The target, a metal-binding protein from Pseudomonadota: MSDSIHGHQVMELMLAHGQSLTKEALKSLMHKEFGEQARFHTCSAKEMDADELIAFLEKKGKFIHSEDGIETAADRICSH

The starting binder, a nanobody (VHH): QVQLVESGGGLVQAGGSLRLSCAASGFSISTYVARWYRQAPGKEREWVAAISSSGSLIYYADSVKGRFTISRDNAKNTVYLQMNSLKPEDTAVYYCNVLEVDDDLYVDGYWGQGTQVTVSA

This is the structural model for those sequences.
Amino acid sequence: MSDSIHGHQVMELMLAHGQSLTKEALKSLMHKEFGEQARFHTCSAKEMDADELIAFLEKKGKFIHSEDGIETAADRICSH
Amino acid sequence: QVQLVESGGGLVQAGGSLRLSCAASGFSISTYVARWYRQAPGKEREWVAAISSSGSLIYYADSVKGRFTISRDNAKNTVYLQMNSLKPEDTAVYYCNVLEVDDDLYVDGYWGQGTQVTVSA
Repeated sequence: MSDSIHGHQVMELMLAHGQSLTKEALKSLMHKEFGEQARFHTCSAKEMDADELIAFLEKKGKFIHSEDGIETAADRICSH
Repeated sequence: QVQLVESGGGLVQAGGSLRLSCAASGFSISTYVARWYRQAPGKEREWVAAISSSGSLIYYADSVKGRFTISRDNAKNTVYLQMNSLKPEDTAVYYCNVLEVDDDLYVDGYWGQGTQVTVSA
């Protein structure tokens, strides 16, 4: 039985996926990778299901909306 | 000083193999999602593969699935892309990208400079 999943792990999932996702596809990936019964948290919210976490991330401005769905992007990135 | 350096590119015949490396210095790669992108002349940069910080989540673009393998070695602070069964269509500059998501959900990252891969018929 895994503990609650940090919201940053969901953002890592989106970054690793690399392409836009519908919210439905993101939920399916979250269930596949973390389990259908998984609970999620952030520093300010606890005991969320997948739908609630997706809504939380959207409210926090973590999504870029496009014609093909949603994705997330770096707040800062440098060439080295 | 933070640095990402790709290496291992070169000229190879179709059907051949290459292994690209992305070596980080000045920071630990262990908390970063690592990604490979490529850009062919006259085309937009396209995503190729990604691996999560733990290594537990691995994804590939359909065009390379089954032929390419992304991996990481945190002890060497390096990410790899093993490219097998190479085709002329794989010819591109390959870029390493790394992104870290902190507990406040802030995302920082870096791009490398790129390494050229050329696959001849």

The site has two main parts. A helical face of the target, including His8, Met11, Glu12, Leu13, Leu15, Ala16, His17 and Glu33, meets side chains from the binder's recognition loops, CDR1, CDR2 and CDR3. The target's C-terminal stretch, from Asp75 to His80, forms backbone hydrogen bonds with CDR3 and the binder's framework.

All structures and binding changes here come from a computational model that judges predicted interfaces, not from measurement. Residues are numbered sequentially along each chain, without an antibody scheme. Every mutation is in the binder, and each variant is built from and compared with the working design, the best so far.

What is the net effect on binding when the starting design receives Ser52→Tyr, Tyr59→Phe and Val101→Gln?

Result: A large predicted loss. In CDR2, Phe59 lacks the hydroxyl that bonds to target Glu33, and Tyr52 adds bulk where serine only grazes target Glu12. In CDR3, Gln101 puts a polar group where valine rests against target His8 and Met11. The model cannot place this variant reliably, so these are only possible causes.

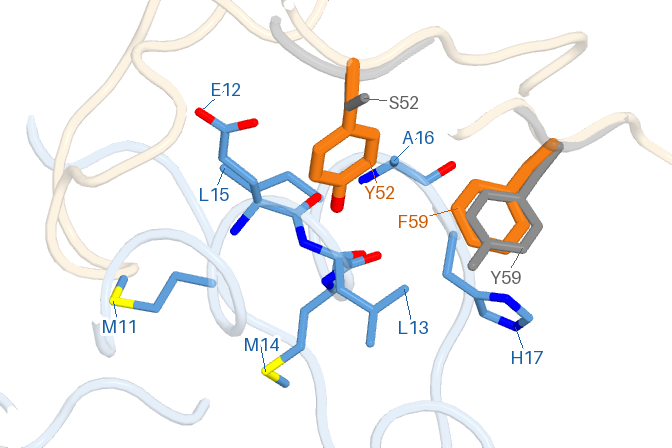
Tyr59→Phe and Ser52→Tyr overlaid on the earlier pose near target Glu12, Leu13 and His17, with old side chains gray, new ones orange and target residues blue. These views use one predicted model apiece and draw its polar contacts as dashes; the discussion ignores those that don't recur across predictions.

Would the variant with Ser53→Glu and Leu57→Tyr outcompete the working design for the target?

Result: No, it is predicted to lose heavily. Binder Ser53 hydrogen-bonds to target Glu12, and binder Leu57 lies against target Leu13 and Glu33. With no dependable structure for the variant, charge repulsion at 53 and crowding within CDR2 are guesses, and either may depend on the neighbouring residues.

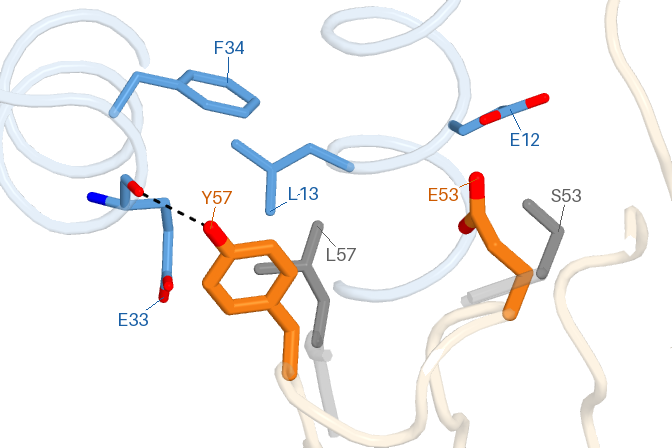
Leu57→Tyr and Ser53→Glu beside target Glu12, Leu13, Glu33 and Phe34.

What would you expect Val33→Ser, Ser53→Ile and Val107→Ala to do to the strength of binding, if anything?

Result: Probably weaken it greatly, according to the model, which finds no convincing complex. Val33 in CDR1 sits against target Glu12, Leu15 and Ala16, and Val107 in CDR3 against target Ala74. Shrinking both plausibly sacrifices nonpolar contact, while isoleucine cannot supply serine's side-chain hydrogen bond to target Glu12.

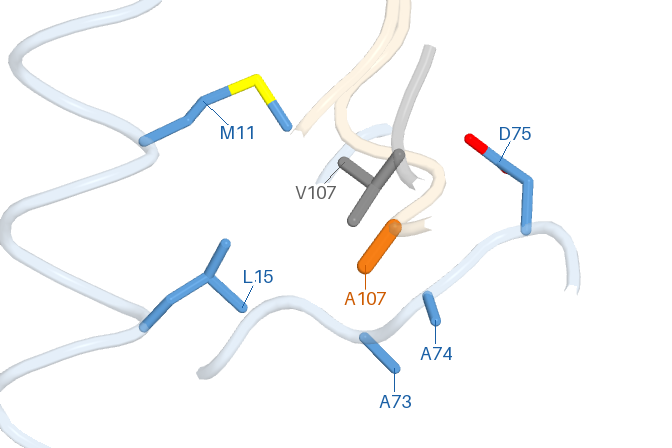
Val107→Ala overlaid on the earlier pose near target Ala73, Ala74 and Asp75.

Do Val33→Lys, Leu57→Ile and Val101→Ser together tend to improve or spoil binding?

Result: They are predicted to spoil it badly, and the binder's placement becomes uncertain. Lysine might seem a partner for target Glu12, but its long, charged chain may fit poorly beside target Leu15 and Ala16. Binder Ser101 also offers target Met11 less nonpolar surface than valine does.

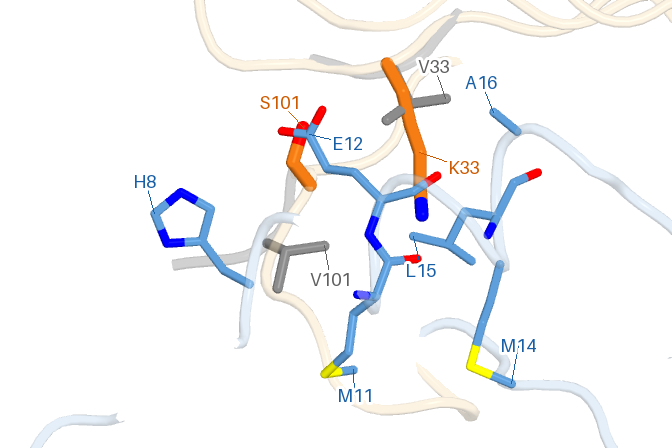
Val33→Lys and Val101→Ser overlaid on the earlier pose near target Met11, Glu12 and Leu15.

What is the net effect of Ser53→Glu, Tyr59→Ser and Tyr106→Gly?

Result: A net gain in predicted binding, and this variant becomes the working design. Binder Ser59 gives up tyrosine's contacts with target Leu13 and Glu33, but its short side chain hydrogen-bonds to the backbone of target Ala16 and His17, at the end of a helix. Binder Gly106 only brushes target Asp75, where tyrosine rested. Binder Glu53 trades hydrogen bonds with target Glu12 for close contact between like charges, so it may be merely tolerated.

Elsewhere, binder Arg35, Leu99 and Val101 gain contact with target Leu15, Ile77 and Glu12, respectively, while binder Asp108 loses its salt bridge to target Arg76. No single mutation can take the credit.

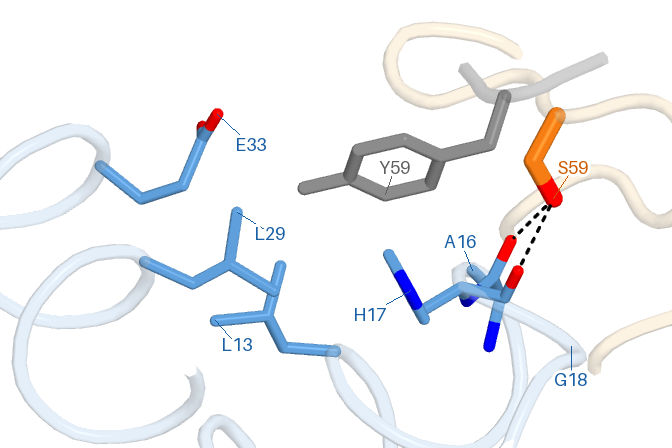
Tyr59→Ser beside target Leu13, Ala16, His17 and Glu33.

Would the variant with Val33→Lys, Asp102→Leu and Gly106→Asp outcompete the working design?

Result: No, it is expected to lose by a wide margin, with no clear binding arrangement. Lysine again replaces a compact contact with the target helix, and binder Asp106 could be repelled by target Asp75. Binder Asp102 scarcely reaches target His8, so leucine there may have little to bury itself against.

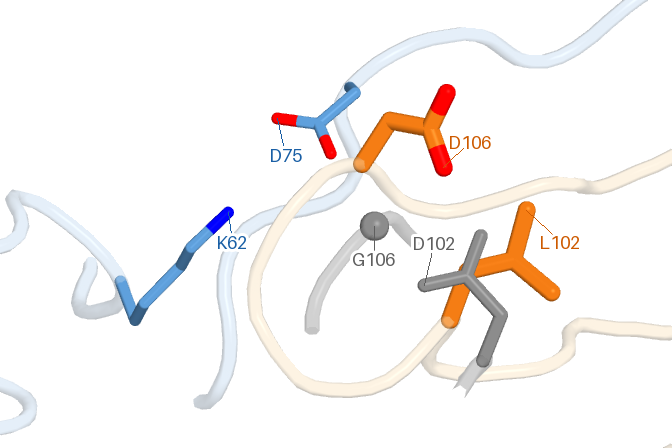
Gly106→Asp and Asp102→Leu overlaid on the earlier pose, with target Lys62 and Asp75.

What would you expect Leu99→Phe and Val101→Ala to do to binding strength?

Result: Probably weaken it sharply, by the model's estimate. Binder Leu99 spans target Leu15 and Ile77, linking the two parts of the site. A rigid ring may not fit there, and Ala101 would cover less of target His8, Met11 and Glu12. There is no trustworthy structure to confirm either idea.

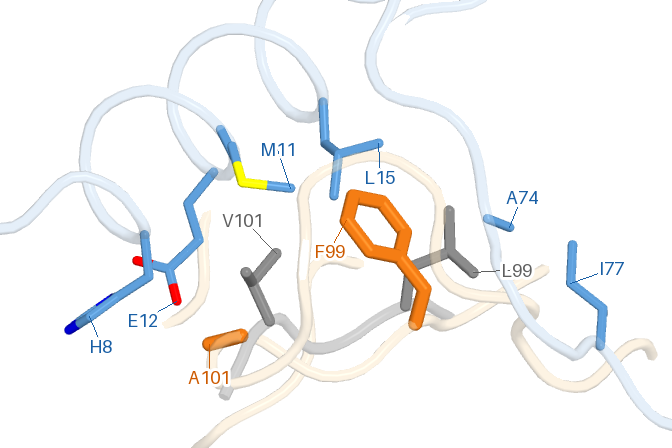
Leu99→Phe and Val101→Ala overlaid on the earlier pose near target Met11, Leu15 and Ile77.

Do Ser59→Gln, Val101→Pro and Gly106→Pro tend to improve or spoil binding?

Result: They spoil predicted binding severely, leaving the complex unresolved. Glutamine may be too long to reproduce serine's bonds to the backbone of target Ala16 and His17. Each proline removes a backbone hydrogen-bond donor and restricts the chain, which could distort CDR3.

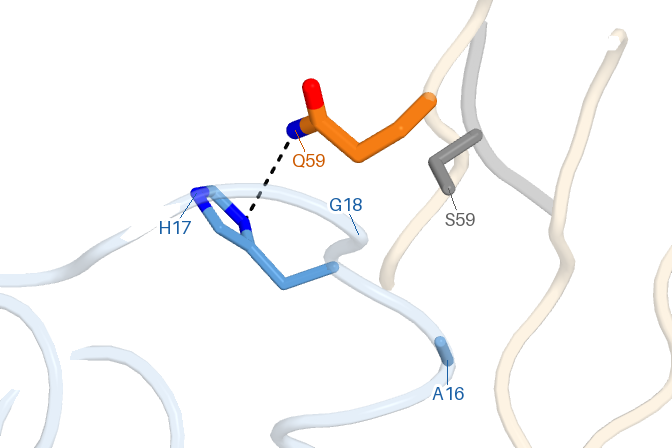
Ser59→Gln beside target Ala16, His17 and Gly18.

What is the net effect when the working design takes Leu57→Ser, Leu99→Ile and Val101→Ala?

Result: A large net loss in modelled binding. Binder Ser57 and Ala101 would offer less surface to target Glu33 and Met11, respectively. Isoleucine branches closer to the backbone than leucine and may fit differently between target Leu15 and Ile77. These are inferences from the old contacts, since the new ones cannot be established.

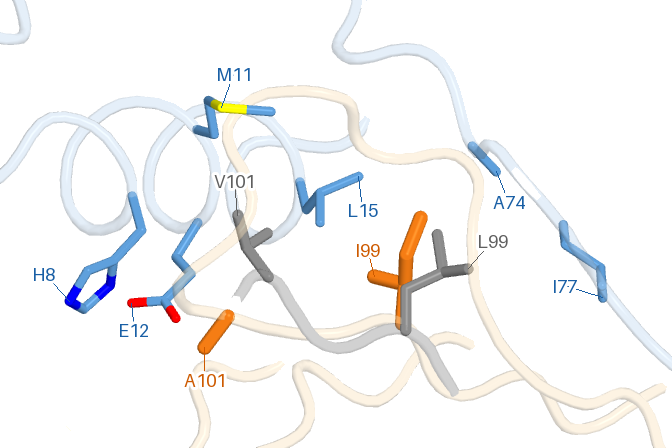
Val101→Ala and Leu99→Ile overlaid on the earlier pose near target His8, Met11, Leu15 and Ile77.

Would the variant with Leu57→Tyr and Gly109→Ser outcompete the working design?

Result: Yes, the prediction is that it would, and both mutations are carried forward. Where binder Leu57 meets only target Glu33, the broad tyrosine ring also covers target Leu13, Ala16, His17 and Leu29, with a hydrogen bond to His17. Binder Ser109 keeps the backbone bonds to target Arg76 and Cys78 and adds contact with Ile77. The salt bridge from binder Asp108 returns, although binder Val2 lets go of target His80.

Tyr57 has the richer new contacts, but its effect is not isolated. It fared badly alongside Glu53 when binder positions 59 and 106 were still tyrosines. One reading is that Ser59 frees the patch that Tyr59 occupied, making room for a ring from position 57.

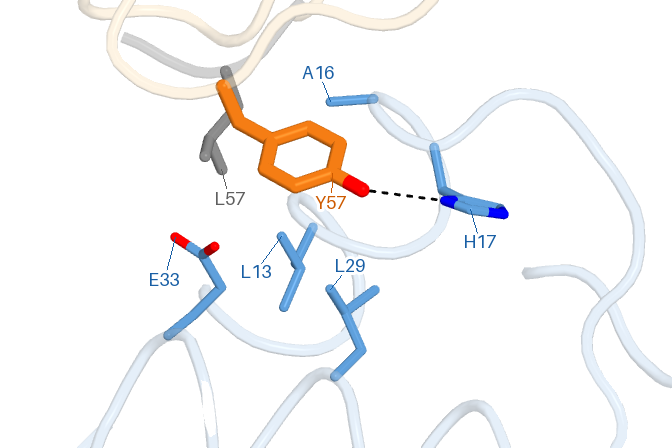
Leu57→Tyr beside target Leu13, Ala16, His17, Leu29 and Glu33.

What would you expect Val101→Phe, Asp102→Ser and Val107→Glu to do to binding?

Result: Probably weaken it greatly, the model suggests. Binder Glu107 loses valine's contact with target Ala73 and Ala74 and its backbone bonds to target Asp75 and Arg76, and it brings a negative charge near Asp75. That looks the likeliest cause, since binder Phe101 still lies against the target helix and Ser102 remains peripheral. However, binder Arg35 and Asp108 also lose their holds on target Leu15 and Arg76.

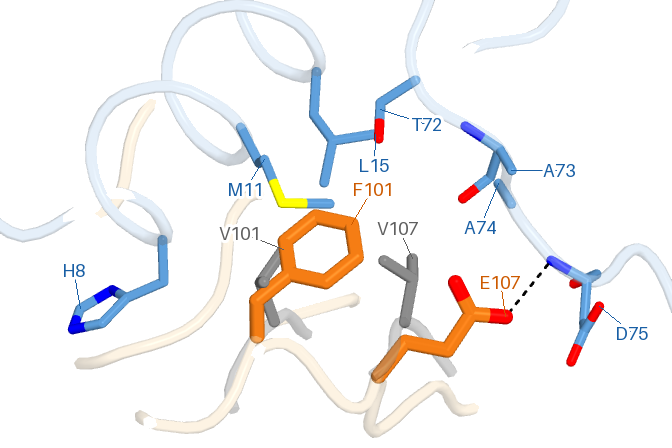
Val101→Phe and Val107→Glu beside target Met11, Leu15, Ala74 and Asp75.

Do Ser28→Thr and Asp108→Tyr tend to improve or spoil binding?

Result: They tend to spoil it in this prediction. Binder position 28, in CDR1, has no lasting target contact before or after. Binder Tyr108 gives up the salt bridge to target Arg76 and finds no stable replacement. Backbone bonds from binder Ser109 to target Arg76 and binder Trp111 to target Cys78 also disappear, suggesting a loosened pairing that new contacts with target Gly7 and His80 do not offset.

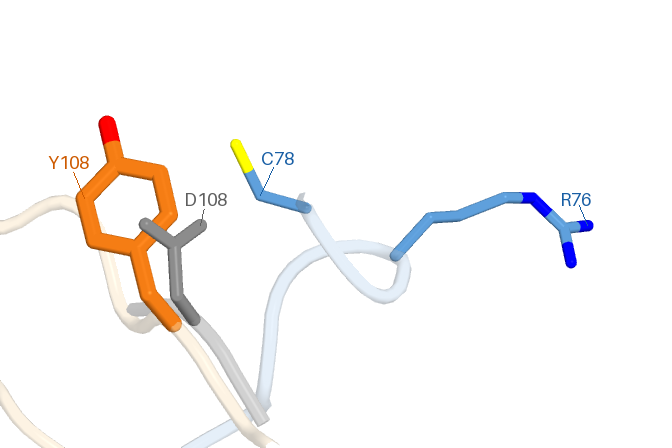
Asp108→Tyr beside target Arg76 and Cys78.

What is the net effect of Ala50→Met, Tyr57→Phe and Leu105→His?

Result: A large predicted loss, with no settled position on the target. Methionine may overfill the space between binder position 50 and target Ala16. Binder Phe57 cannot make tyrosine's side-chain bond to target His17, and His105 is more polar than the leucine that rests on target His8, Met11 and Lys62.

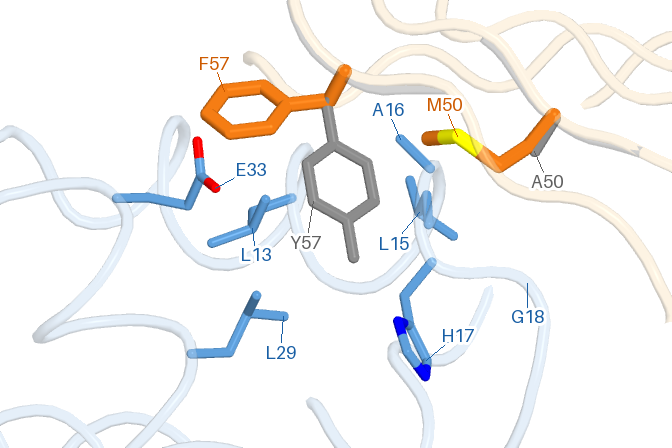
Tyr57→Phe and Ala50→Met overlaid on the earlier pose near target Leu13, Ala16 and His17.

Would the variant with Val33→Asn, Asp102→Tyr and Asp103→Leu outcompete the working design?

Result: No, it is predicted to fall far behind. Binder Asn33 would bring a polar amide to target Leu15 and Ala16, binder Leu103 cannot keep aspartate's hydrogen bond to target His8, and Tyr102 adds bulk at the rim. The modelled complex is too uncertain to show which matters.

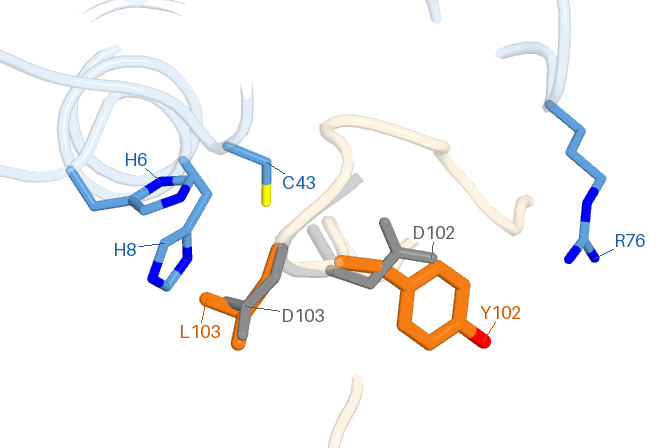
Asp103→Leu and Asp102→Tyr with target His6, His8, Cys43 and Arg76.

What would you expect Tyr57→Arg and Ser109→Tyr to do to the strength of binding?

Result: Much weaker binding is expected, and no reliable complex emerges. Arginine puts a flexible, charged chain on the partly nonpolar patch around target Leu13 and Leu29. Tyrosine may be too large where the binder's backbone runs close to target Arg76 and Cys78.

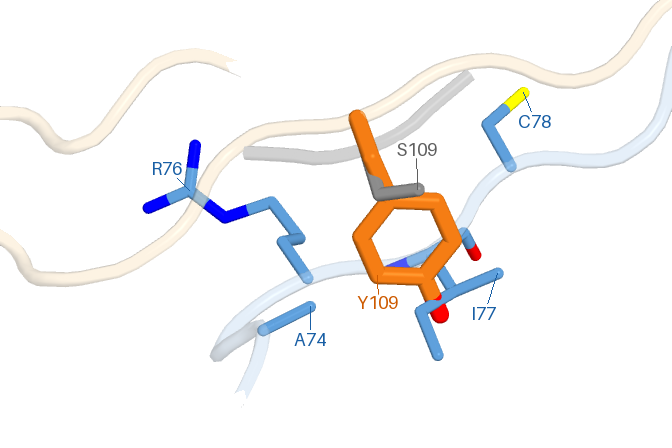
Ser109→Tyr overlaid on the earlier pose near target Arg76, Ile77 and Cys78.

Do Tyr57→Phe and Ser109→Asn tend to improve or spoil binding?

Result: They spoil computed binding badly. Although both changes are modest, the model can no longer place the binder with confidence. The missing hydroxyl for target His17, crowding by asparagine beside target Ile77, or both could be responsible.

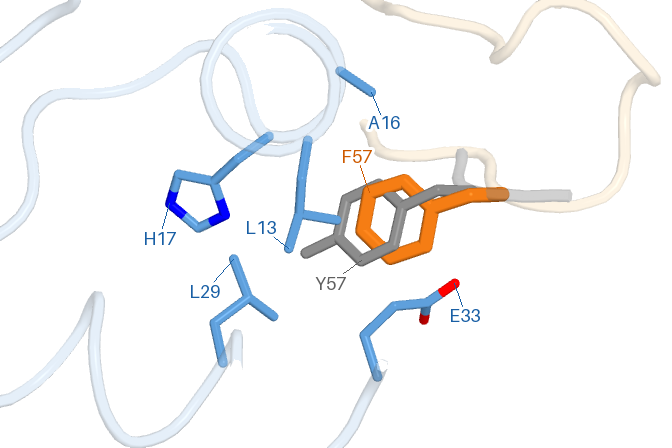
Tyr57→Phe beside target Leu13, His17, Leu29 and Glu33.

What is the net effect of Val101→Ile, Gly106→Pro and Ser109→Asn?

Result: A large net loss in predicted binding, without a credible structure to explain it. Proline may deny CDR3 a bend that glycine allows, while the larger side chains at binder positions 101 and 109 could crowd target Met11 and Ile77.

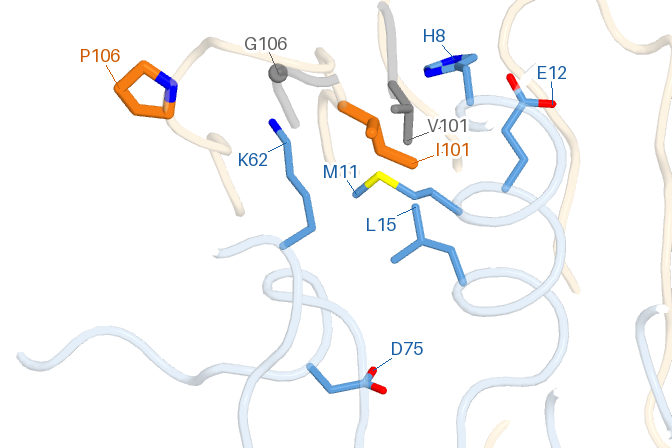
Val101→Ile and Gly106→Pro overlaid on the earlier pose near target His8, Met11, Lys62 and Asp75.

Would the variant with Ser28→Thr, Asp108→Tyr and Ser109→Gly outcompete the working design?

Result: Yes, the model expects it would, and it becomes the working design. Binder Tyr108 now lies against target Asp75 and Arg76 in place of the salt bridge. Binder Gly109 gives up contact with target Ile77 but keeps the backbone bonds to Arg76 and Cys78, and Thr28 stays out of the interface. Binder Val2, Leu99 and Val107 gain contacts with target His80, Ile77 and Thr72, respectively, while some contact with target Leu15 and Lys62 is lost.

Only Gly109 separates this variant from the earlier one carrying Thr28 and Tyr108, so glycine accounts for the reversal in this setting. Its flexibility or small size plausibly lets the ring settle without disturbing the backbone pairing.

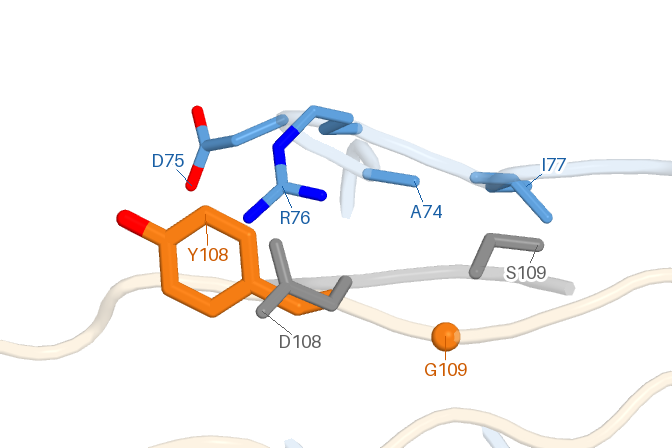
Ser109→Gly and Asp108→Tyr beside target Ala74, Asp75, Arg76 and Ile77.

This variant is the best design overall: QVQLVESGGGLVQAGGSLRLSCAASGFTISTYVARWYRQAPGKEREWVAAISESGSYISYADSVKGRFTISRDNAKNTVYLQMNSLKPEDTAVYYCNVLEVDDDLGVYGYWGQGTQVTVSA

It carries Ser28→Thr, Ser53→Glu, Leu57→Tyr, Tyr59→Ser, Tyr106→Gly and Asp108→Tyr, with position 109 back at its original glycine. It is predicted to bind far better than the starting design, and its interface is modelled with confidence.

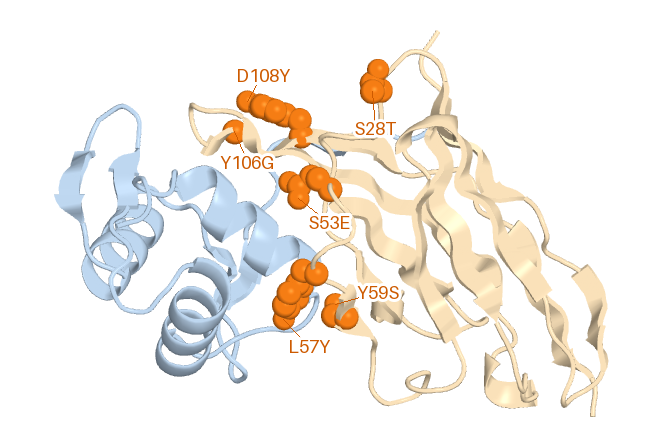
The whole final complex, with the target pale blue, the binder pale orange and side chains that differ from the start as orange spheres.

On the target's helical face, the predictions favor keeping compact nonpolar side chains: binder Val33, Ala50, Leu99, Val101 and Leu105, gathered around target Met11, Leu15 and Ala16. Every variant that changes one of them fares much worse, though always with other mutations present. In CDR2, the favored pair is Tyr57, whose ring covers target Leu13 and Leu29 and whose hydroxyl can bond to target His17, and a small Ser59 that bonds to the target backbone.

Along the target's C-terminal stretch, the predictions favor intact backbone pairing through binder Val107, Gly109 and Trp111. That goes with a nonpolar side chain at 107, glycine at 106, and tyrosine at 108 provided that 109 is glycine. The changes to avoid appear to be polar or charged residues at binder position 33, added negative charge at 106 or 107 near target Asp75, prolines in CDR3, and anything larger than serine at 109. Neighbouring positions are best chosen together, because the same side chain can belong to a predicted loss in one setting and a predicted gain in another.